# Pairing a minibinder with the strand edge of an N-acetyltransferase domain

An exposed strand edge poses a double chemical problem. Its backbone needs precisely aligned hydrogen-bond partners, while the surrounding side chains need complementary shape and charge. On this target, an N-acetyltransferase domain-containing protein, such an edge lies beside a loop and hydrophobic helical surfaces.

Target sequence: MSVLVDDRRTGLEIGYAATDWTNPITFDDYEQAMRDWSVQTIVKNSQPIGAVYRKGDELHVSILPAWRCQWVTKGILRQLFNRKKIATQVSAGHDYMYGILERLGFKQTTGNWMVKEQNHGH

Starting minibinder, 65 residues: MLLVEIDEKYNILVIYKIEKTKEGKKFKFILGIAFDSEEDMLYFLKKLKEEKGNVKLKYIFKKKN

Modelled complex:
Amino acid sequence: MSVLVDDRRTGLEIGYAATDWTNPITFDDYEQAMRDWSVQTIVKNSQPIGAVYRKGDELHVSILPAWRCQWVTKGILRQLFNRKKIATQVSAGHDYMYGILERLGFKQTTGNWMVKEQNHGH
Amino acid sequence: MLLVEIDEKYNILVIYKIEKTKEGKKFKFILGIAFDSEEDMLYFLKKLKEEKGNVKLKYIFKKKN
Repeated sequence: MSVLVDDRRTGLEIGYAATDWTNPITFDDYEQAMRDWSVQTIVKNSQPIGAVYRKGDELHVSILPAWRCQWVTKGILRQLFNRKKIATQVSAGHDYMYGILERLGFKQTTGNWMVKEQNHGH
Repeated sequence: MLLVEIDEKYNILVIYKIEKTKEGKKFKFILGIAFDSEEDMLYFLKKLKEEKGNVKLKYIFKKKN
């Protein structure tokens, strides 16, 4: 019942809403920061519930809190593993890890828009 | 058969396809997936194991509490 659809705007809105912002940025800044990522929306029963961001062979999945642990189906797995689109990234192993870690870690220090927490008292 | 490397510090799964050839086993990188929560990472992994059946796990980084 869950499927990926090519709805970039909705996916960006969901990812923005699902992120626990340490230093909030505007949606426009978020959209610009994600410009190099392809964005799909996860839809379940005609309801947008999450987003999948892809850059080469690198994926980031954002799920609205109400839909966590309810979004993975055989169809979603098939669509995520389907390699019909040729990735331009040629990185094996280490290069993909560096890219993922750099974005998560360096964006924490640069813009903090993907940091899971800041001075919230947790 | 899949090999899934798990990074619990950053909620990342790295997925390889294990192919048995005449020369032995080959590990073919499939994709890396980052999740916003450990909850969704573990859930995805559970569903992946249910669908693919034969999944080997290897922790790159495992949290200690």

Every structure described here, and every gain, loss or neutral result, is computed rather than measured.

Initially, the binder's third strand pairs with the backbone of target D57, L59 and V61. Its helix lies along the target's R68–V72 loop and reaches target L77, L80 and F81. Substitutions always refer to the binder, and each design is compared with the baseline, the best design so far.

## 1. Y10W+Y16F+Y43R+I60A

Binder Y43 lies against target C69–V72 and hydrogen-bonds to the backbone of W71 and V72 there. The other three residues make no lasting contact. The prediction: probably a much worse binder. No reliable complex emerges. Losing the tyrosine's fit is a plausible cause, though changes within the binder may contribute.

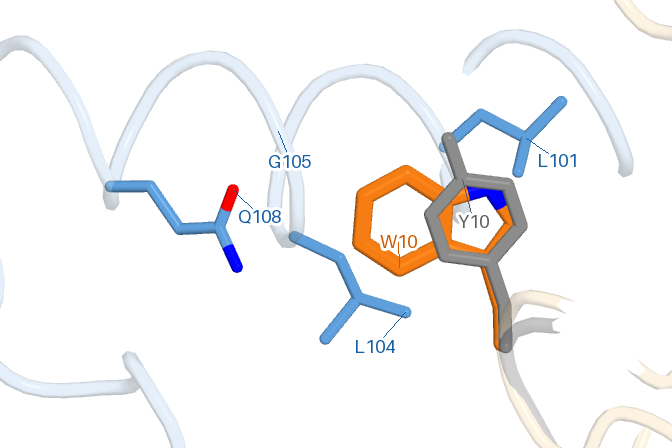
Y10W overlaid on the earlier complex near target L101, L104, G105 and Q108, with the old side chain gray, the new one orange and target residues blue. Throughout, dashed lines are the polar contacts of just the one model drawn; the text follows the consensus of the predictions, so the two can differ.

## 2. F29Y+D36N

Binder F29 touches target D57 and Y96, while binder D36 hydrogen-bonds to target H60 and S62. Bearing these substitutions, the binder is predicted to bind more strongly, and it becomes the baseline.

The binder shifts. Its Y29 hydrogen-bonds to the backbone of target D57, and its N36 to that of target V61 and I63. The salt bridge with target R68 passes from binder D40 to E39. Longer strand pairing may explain the gain, but neither substitution is isolated.

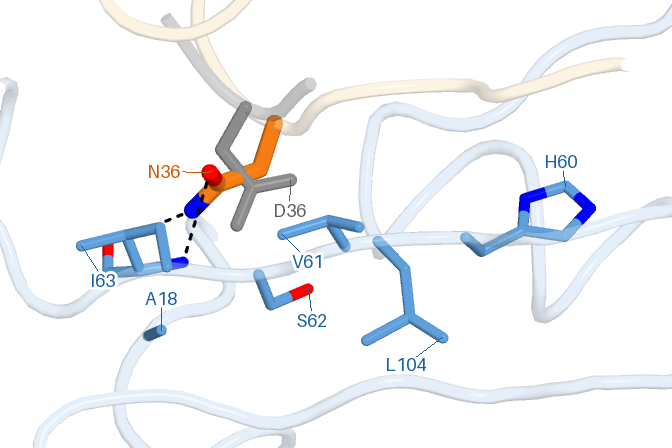
D36N beside target H60, V61, S62 and I63.

## 3. I30L+L31M+A34Y+F44L

Binder I30 and L31 touch target F81, with L31 also reaching target D57 and L59. Binder A34 pairs with target L59 and V61, and binder F44 meets target W71, V72, L77 and L80. Once these substitutions are made, the modelled interaction is strengthened, and all four are carried forward.

In the shifted complex, binder Y34 keeps the pairing and rests against target E58 and H60, while the backbone of binder L30 bonds to target R83. Binder M31 and L44 retain most of their hydrophobic neighbours. Fuller coverage of the strand may help, although the credit belongs to the set.

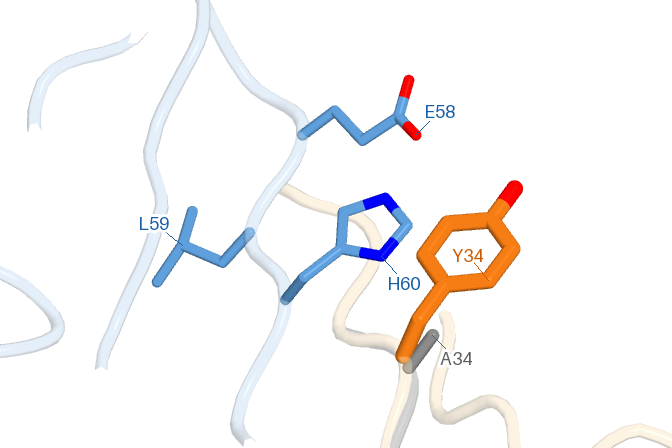
A34Y near target E58, L59 and H60, with the old binder overlaid on the new complex.

## 4. K17E+G32F

Binder K17 has no regular partner, while G32 pairs with the backbone of target D57 and L59. With K17E+G32F, the predicted hold on the target loosens greatly. The binder has no dependable placement, so contacts cannot show whether charge reversal, added bulk or their combination is responsible.

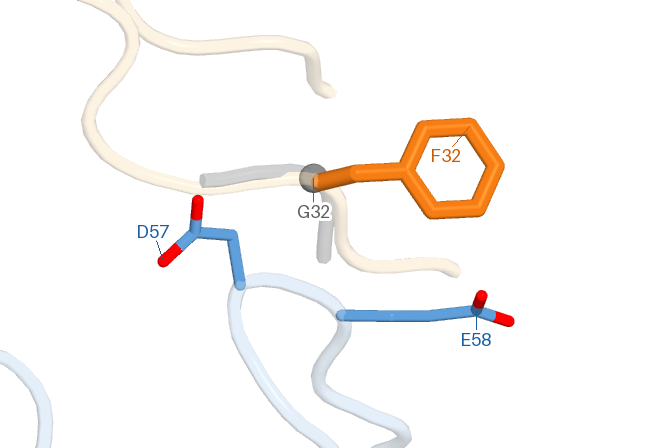
G32F overlaid on the earlier complex beside target D57 and E58.

## 5. M31G+G32D+S37D+Y43S

Binder M31 touches target L59 and F81. Binder G32 pairs with the target strand, S37 meets target R68, and Y43 grips the target loop. Consider this combination, which is predicted to worsen binding sharply. No convincing complex forms. The smaller residues probably give up packing, and an aspartate at binder position 32 may repel target D57.

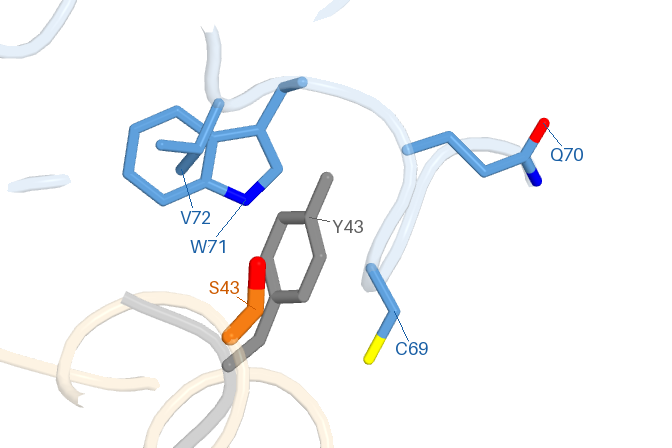
Y43S overlaid on the earlier complex beside target C69, Q70, W71 and V72.

## 6. K22H+I33L+S37D+D40P

Binder K22 lacks a stable contact, I33 touches target L59, and S37 touches target R68. Binder D40 hydrogen-bonds to target C69 and W71. The computed verdict: probably a far weaker binder. Its placement is unresolved. Proline cannot reproduce aspartate's side-chain hydrogen bonds, which may account for part of the loss.

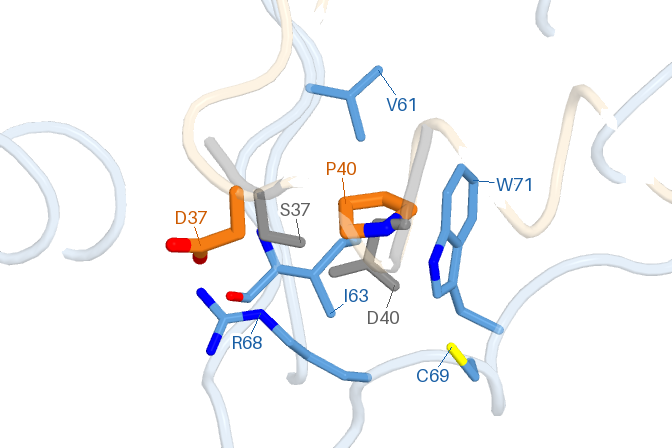
D40P and S37D overlaid on the earlier complex near target I63, R68, C69 and W71.

## 7. M31L+E39G

Binder M31 contacts target L59 and F81, whereas binder E39 only grazes target R68 and C69. Bearing this pair, the binder is expected to bind far less strongly. Leucine keeps the same partners and glycine brushes target C69, so contacts explain little. Glycine's flexibility may destabilize the start of the binder helix.

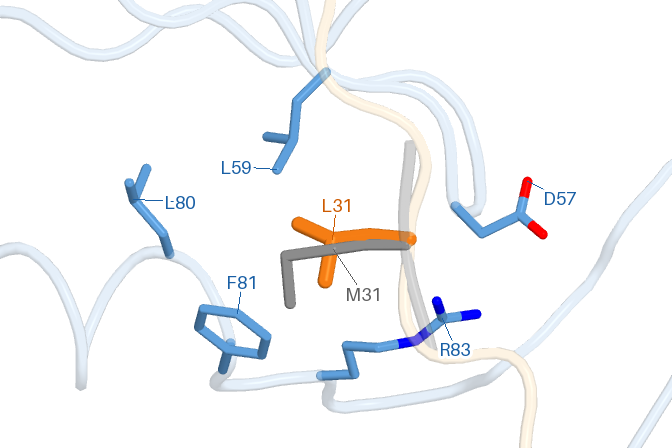
M31L near target L59, L80 and F81, with the old binder overlaid on the new complex.

## 8. I15V+K20F+E39D+E51K

Binder I15 touches target F81, and binder E51 meets target K74 and L77. Binder E39 skims the target loop, while K20 has no consistent partner. Once these changes are made, the predicted interaction is severely undermined. No bound arrangement is trustworthy, but placing lysine near target K74 could introduce repulsion, and valine could weaken packing.

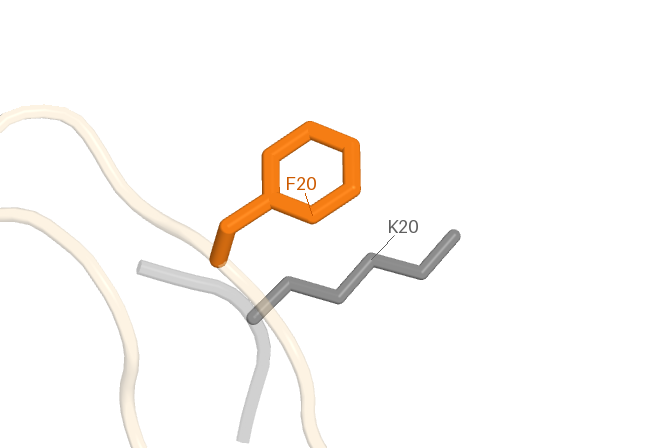
K20F overlaid on the earlier complex, with no target residue close enough to draw.

## 9. K17E+Y34F+Y43H+E51Y

Binder K17 has no lasting contact, Y34 covers target E58 and H60, Y43 holds the target loop, and E51 touches target K74 and L77. With these substitutions, the modelled hold loosens.

Binder F34 preserves its contacts, Y51 adds target T73, and E17 remains unengaged. Binder H43 still bonds to the backbone of target C69, but no longer to target W71 or V72. The shorter ring probably spans this loop less well.

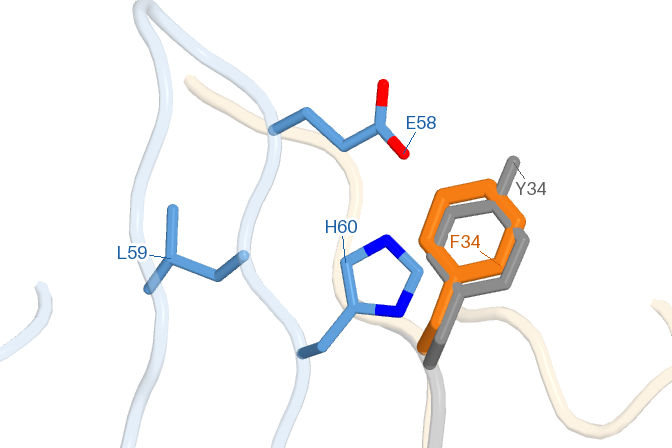
Y34F beside target E58, L59 and H60.

## 10. K17E+K52F

Neither binder lysine touches the target consistently. Consider replacing both, which tends to leave predicted binding about the same, so the baseline stays. The binder shifts, bringing its E17 against target M97 and its F52 against target F81, I100 and L104. New contacts need not bring a net gain: the cost of desolvating glutamate might offset the hydrophobic packing.

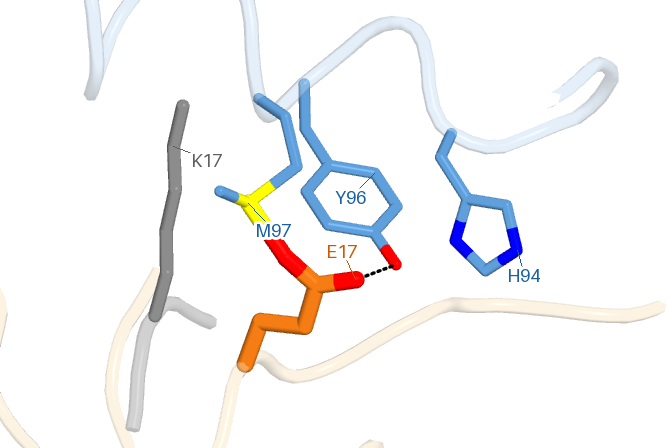
K17E near target H94, Y96 and M97.

## 11. G32F+K52F

Binder G32 offers only backbone bonds to target D57 and L59, and binder K52 has no steady partner. The prediction: probably a better binder. Both substitutions enter the baseline.

The binder repositions, and its F32 keeps the pairing while reaching target M97, I100 and L101. Binder F52 and Y29 meet target F81, and binder F27 meets target F106. Since G32F also occurs in design 4, its effect appears to depend on context. Perhaps F52 favors an orientation with room for the ring, or keeping binder K17 matters.

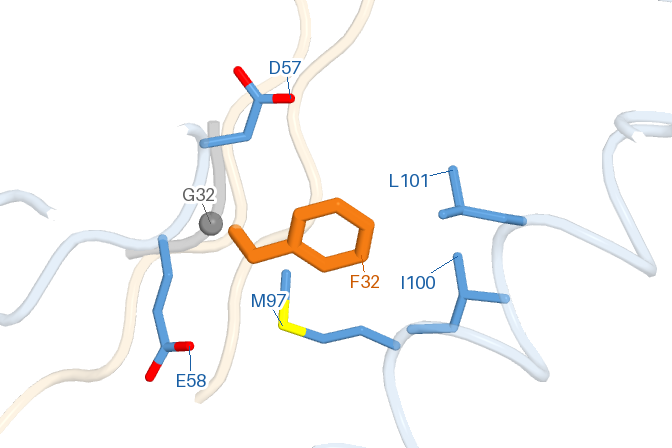
G32F among target D57, M97, I100 and L101, with the old binder overlaid on the new complex.

## 12. F27I+L30M

Binder F27 rests on target F106, and binder L30 on target D57. Bearing F27I+L30M, the binder is predicted to bind less strongly. Methionine reaches target L101 and F106, but isoleucine makes only glancing contacts, and binder F52 leaves target F81. The lost aromatic packing may outweigh what methionine adds.

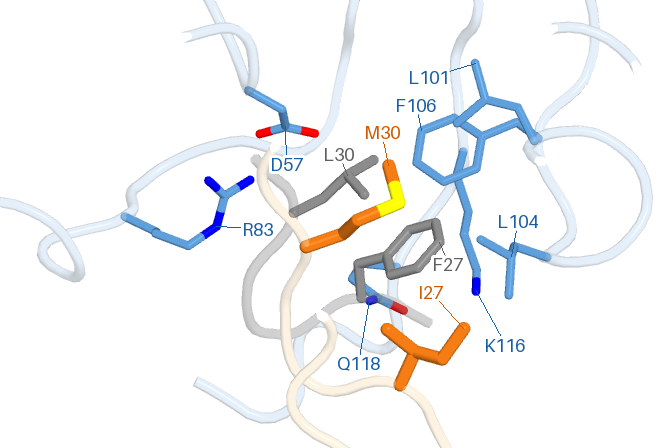
L30M and F27I near target D57, L101, L104 and F106.

## 13. Y29E+E39P+Y43F+I60Q

Binder Y29 and I60 touch target F81 and I100, respectively. Binder E39 forms a salt bridge with target R68, and binder Y43 bonds to the target loop. Once all four are replaced, the computed interaction is greatly weakened.

Binder E29 and Q60 disengage, P39 cannot form the salt bridge, and F43 covers the loop without hydrogen bonds. These polar and hydrophobic losses probably add up, despite a new bond from binder S37 to target R68.

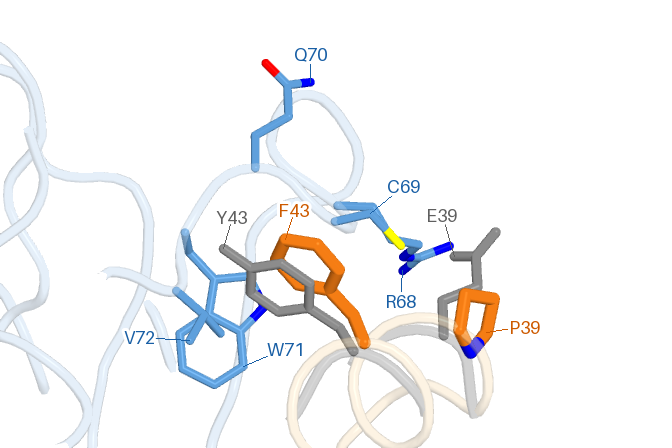
Y43F and E39P along target R68–V72, with the old binder overlaid on the new complex.

## 14. Y43F+L44R

Binder Y43 and L44 both contact target W71 and V72, the tyrosine also through hydrogen bonds. With this pair, the expected hold slackens drastically. No credible complex is obtained. Removing the hydroxyl and putting a charge in a hydrophobic patch are both likely liabilities.

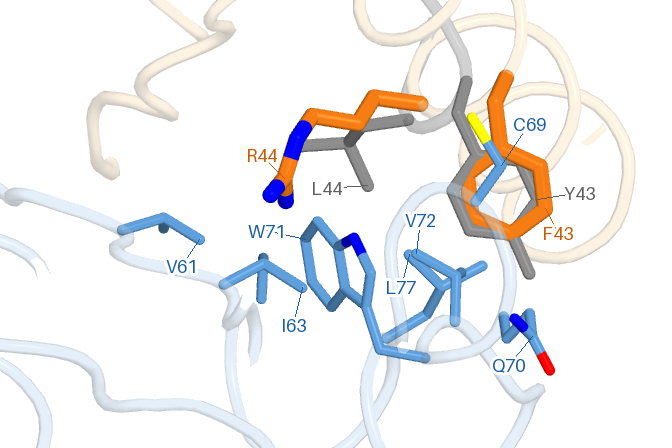
Y43F and L44R overlaid on the earlier complex near target C69, W71, V72 and L77.

## 15. E23R+D40P+L44M+L48V

Binder E23 grazes target N119, and binder D40 bonds to target C69 and W71. Binder L44 meets target W71 and V72, and binder L48 meets target F81. Consider this set, which worsens predicted binding markedly.

Binder R23 and M44 keep similar contacts, but V48 scarcely reaches the target. Binder P40 has a backbone bond to target W71 but none to C69, and the salt bridge to target R68 disappears. Proline may unsettle the loop interface while valine leaves a gap.

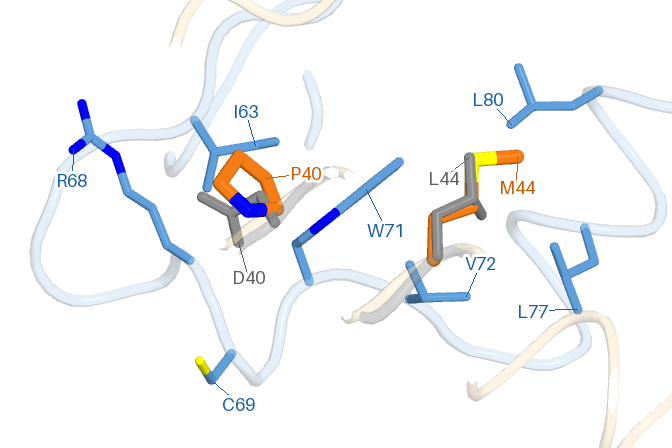
D40P and L44M near target I63, R68, C69, W71 and V72.

## 16. K25E+N36D

Binder K25 brushes target V115 and Q118, while binder N36 bonds to the backbone of target V61 and I63. The computed verdict: probably a much poorer binder.

Binder E25 disengages. Binder D36 bonds to target H60, V61 and S62 but not I63, and the binder shifts, losing packing at its positions 27, 29 and 30. Asparagine's side chain can donate a hydrogen bond where aspartate's cannot, which would also fit design 2, although neither design isolates it.

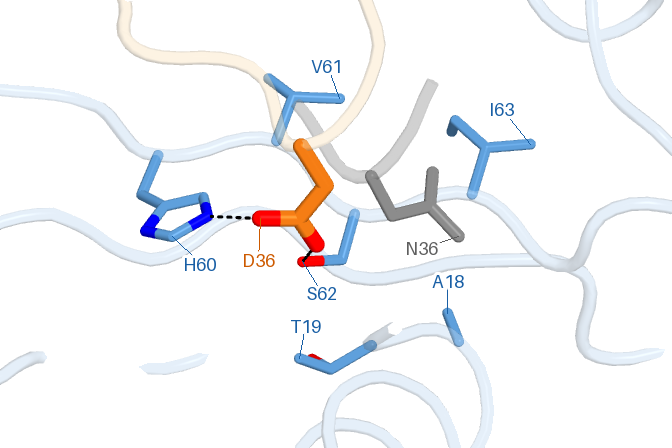
N36D beside target H60, V61, S62 and I63.

## 17. M31F+I33M

Binder M31 touches target L59, L80 and F81, and binder I33 touches target L59 and V61. Bearing both substitutions, the binder is predicted to bind much less strongly. Phenylalanine loses target L80 and methionine loses target V61. Contacts with target E58 appear, but binder F27 and Y29 leave their aromatic partners, suggesting that the new shapes unseat the strand.

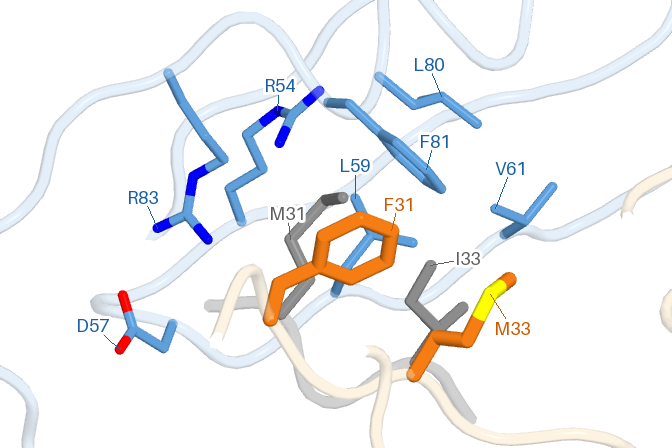
M31F and I33M near target L59, V61, L80 and F81.

## What the target favors

The best design is design 11, predicted to bind far better than the start. It carries F29Y+I30L+L31M+G32F+A34Y+D36N+F44L+K52F.

Final sequence: MLLVEIDEKYNILVIYKIEKTKEGKKFKYLMFIYFNSEEDMLYLLKKLKEEFGNVKLKYIFKKKN

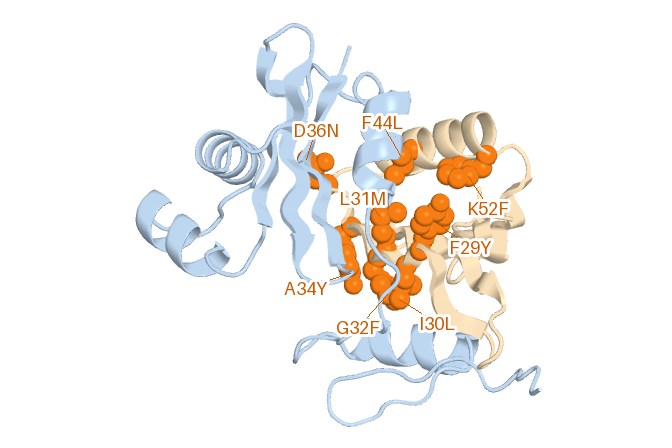
The final complex, with the target pale blue, the binder pale orange and side chains that differ from the start as orange spheres.

Because substitutions come in groups, preferences at single positions remain inferences. The predictions favor backbone pairing from binder positions 32, 34 and 36 to target D57, L59 and V61. Along that strand, they favor methionine at 31, isoleucine at 33, an aromatic ring at 34 and asparagine at 36. Binder F32 reaches target M97, I100 and L101 when accompanied by binder F52. Binder Y29, L48 and F52 gather around target F81, while binder F27 covers target F106.

At the target loop, the predictions favor binder Y43 with its hydroxyl, D40 for hydrogen bonds, E39 opposite target R68, and a hydrophobic residue at 44. They argue against replacing that tyrosine, putting glycine or proline at the start of the helix, or introducing charge at binder positions 29, 32 and 44.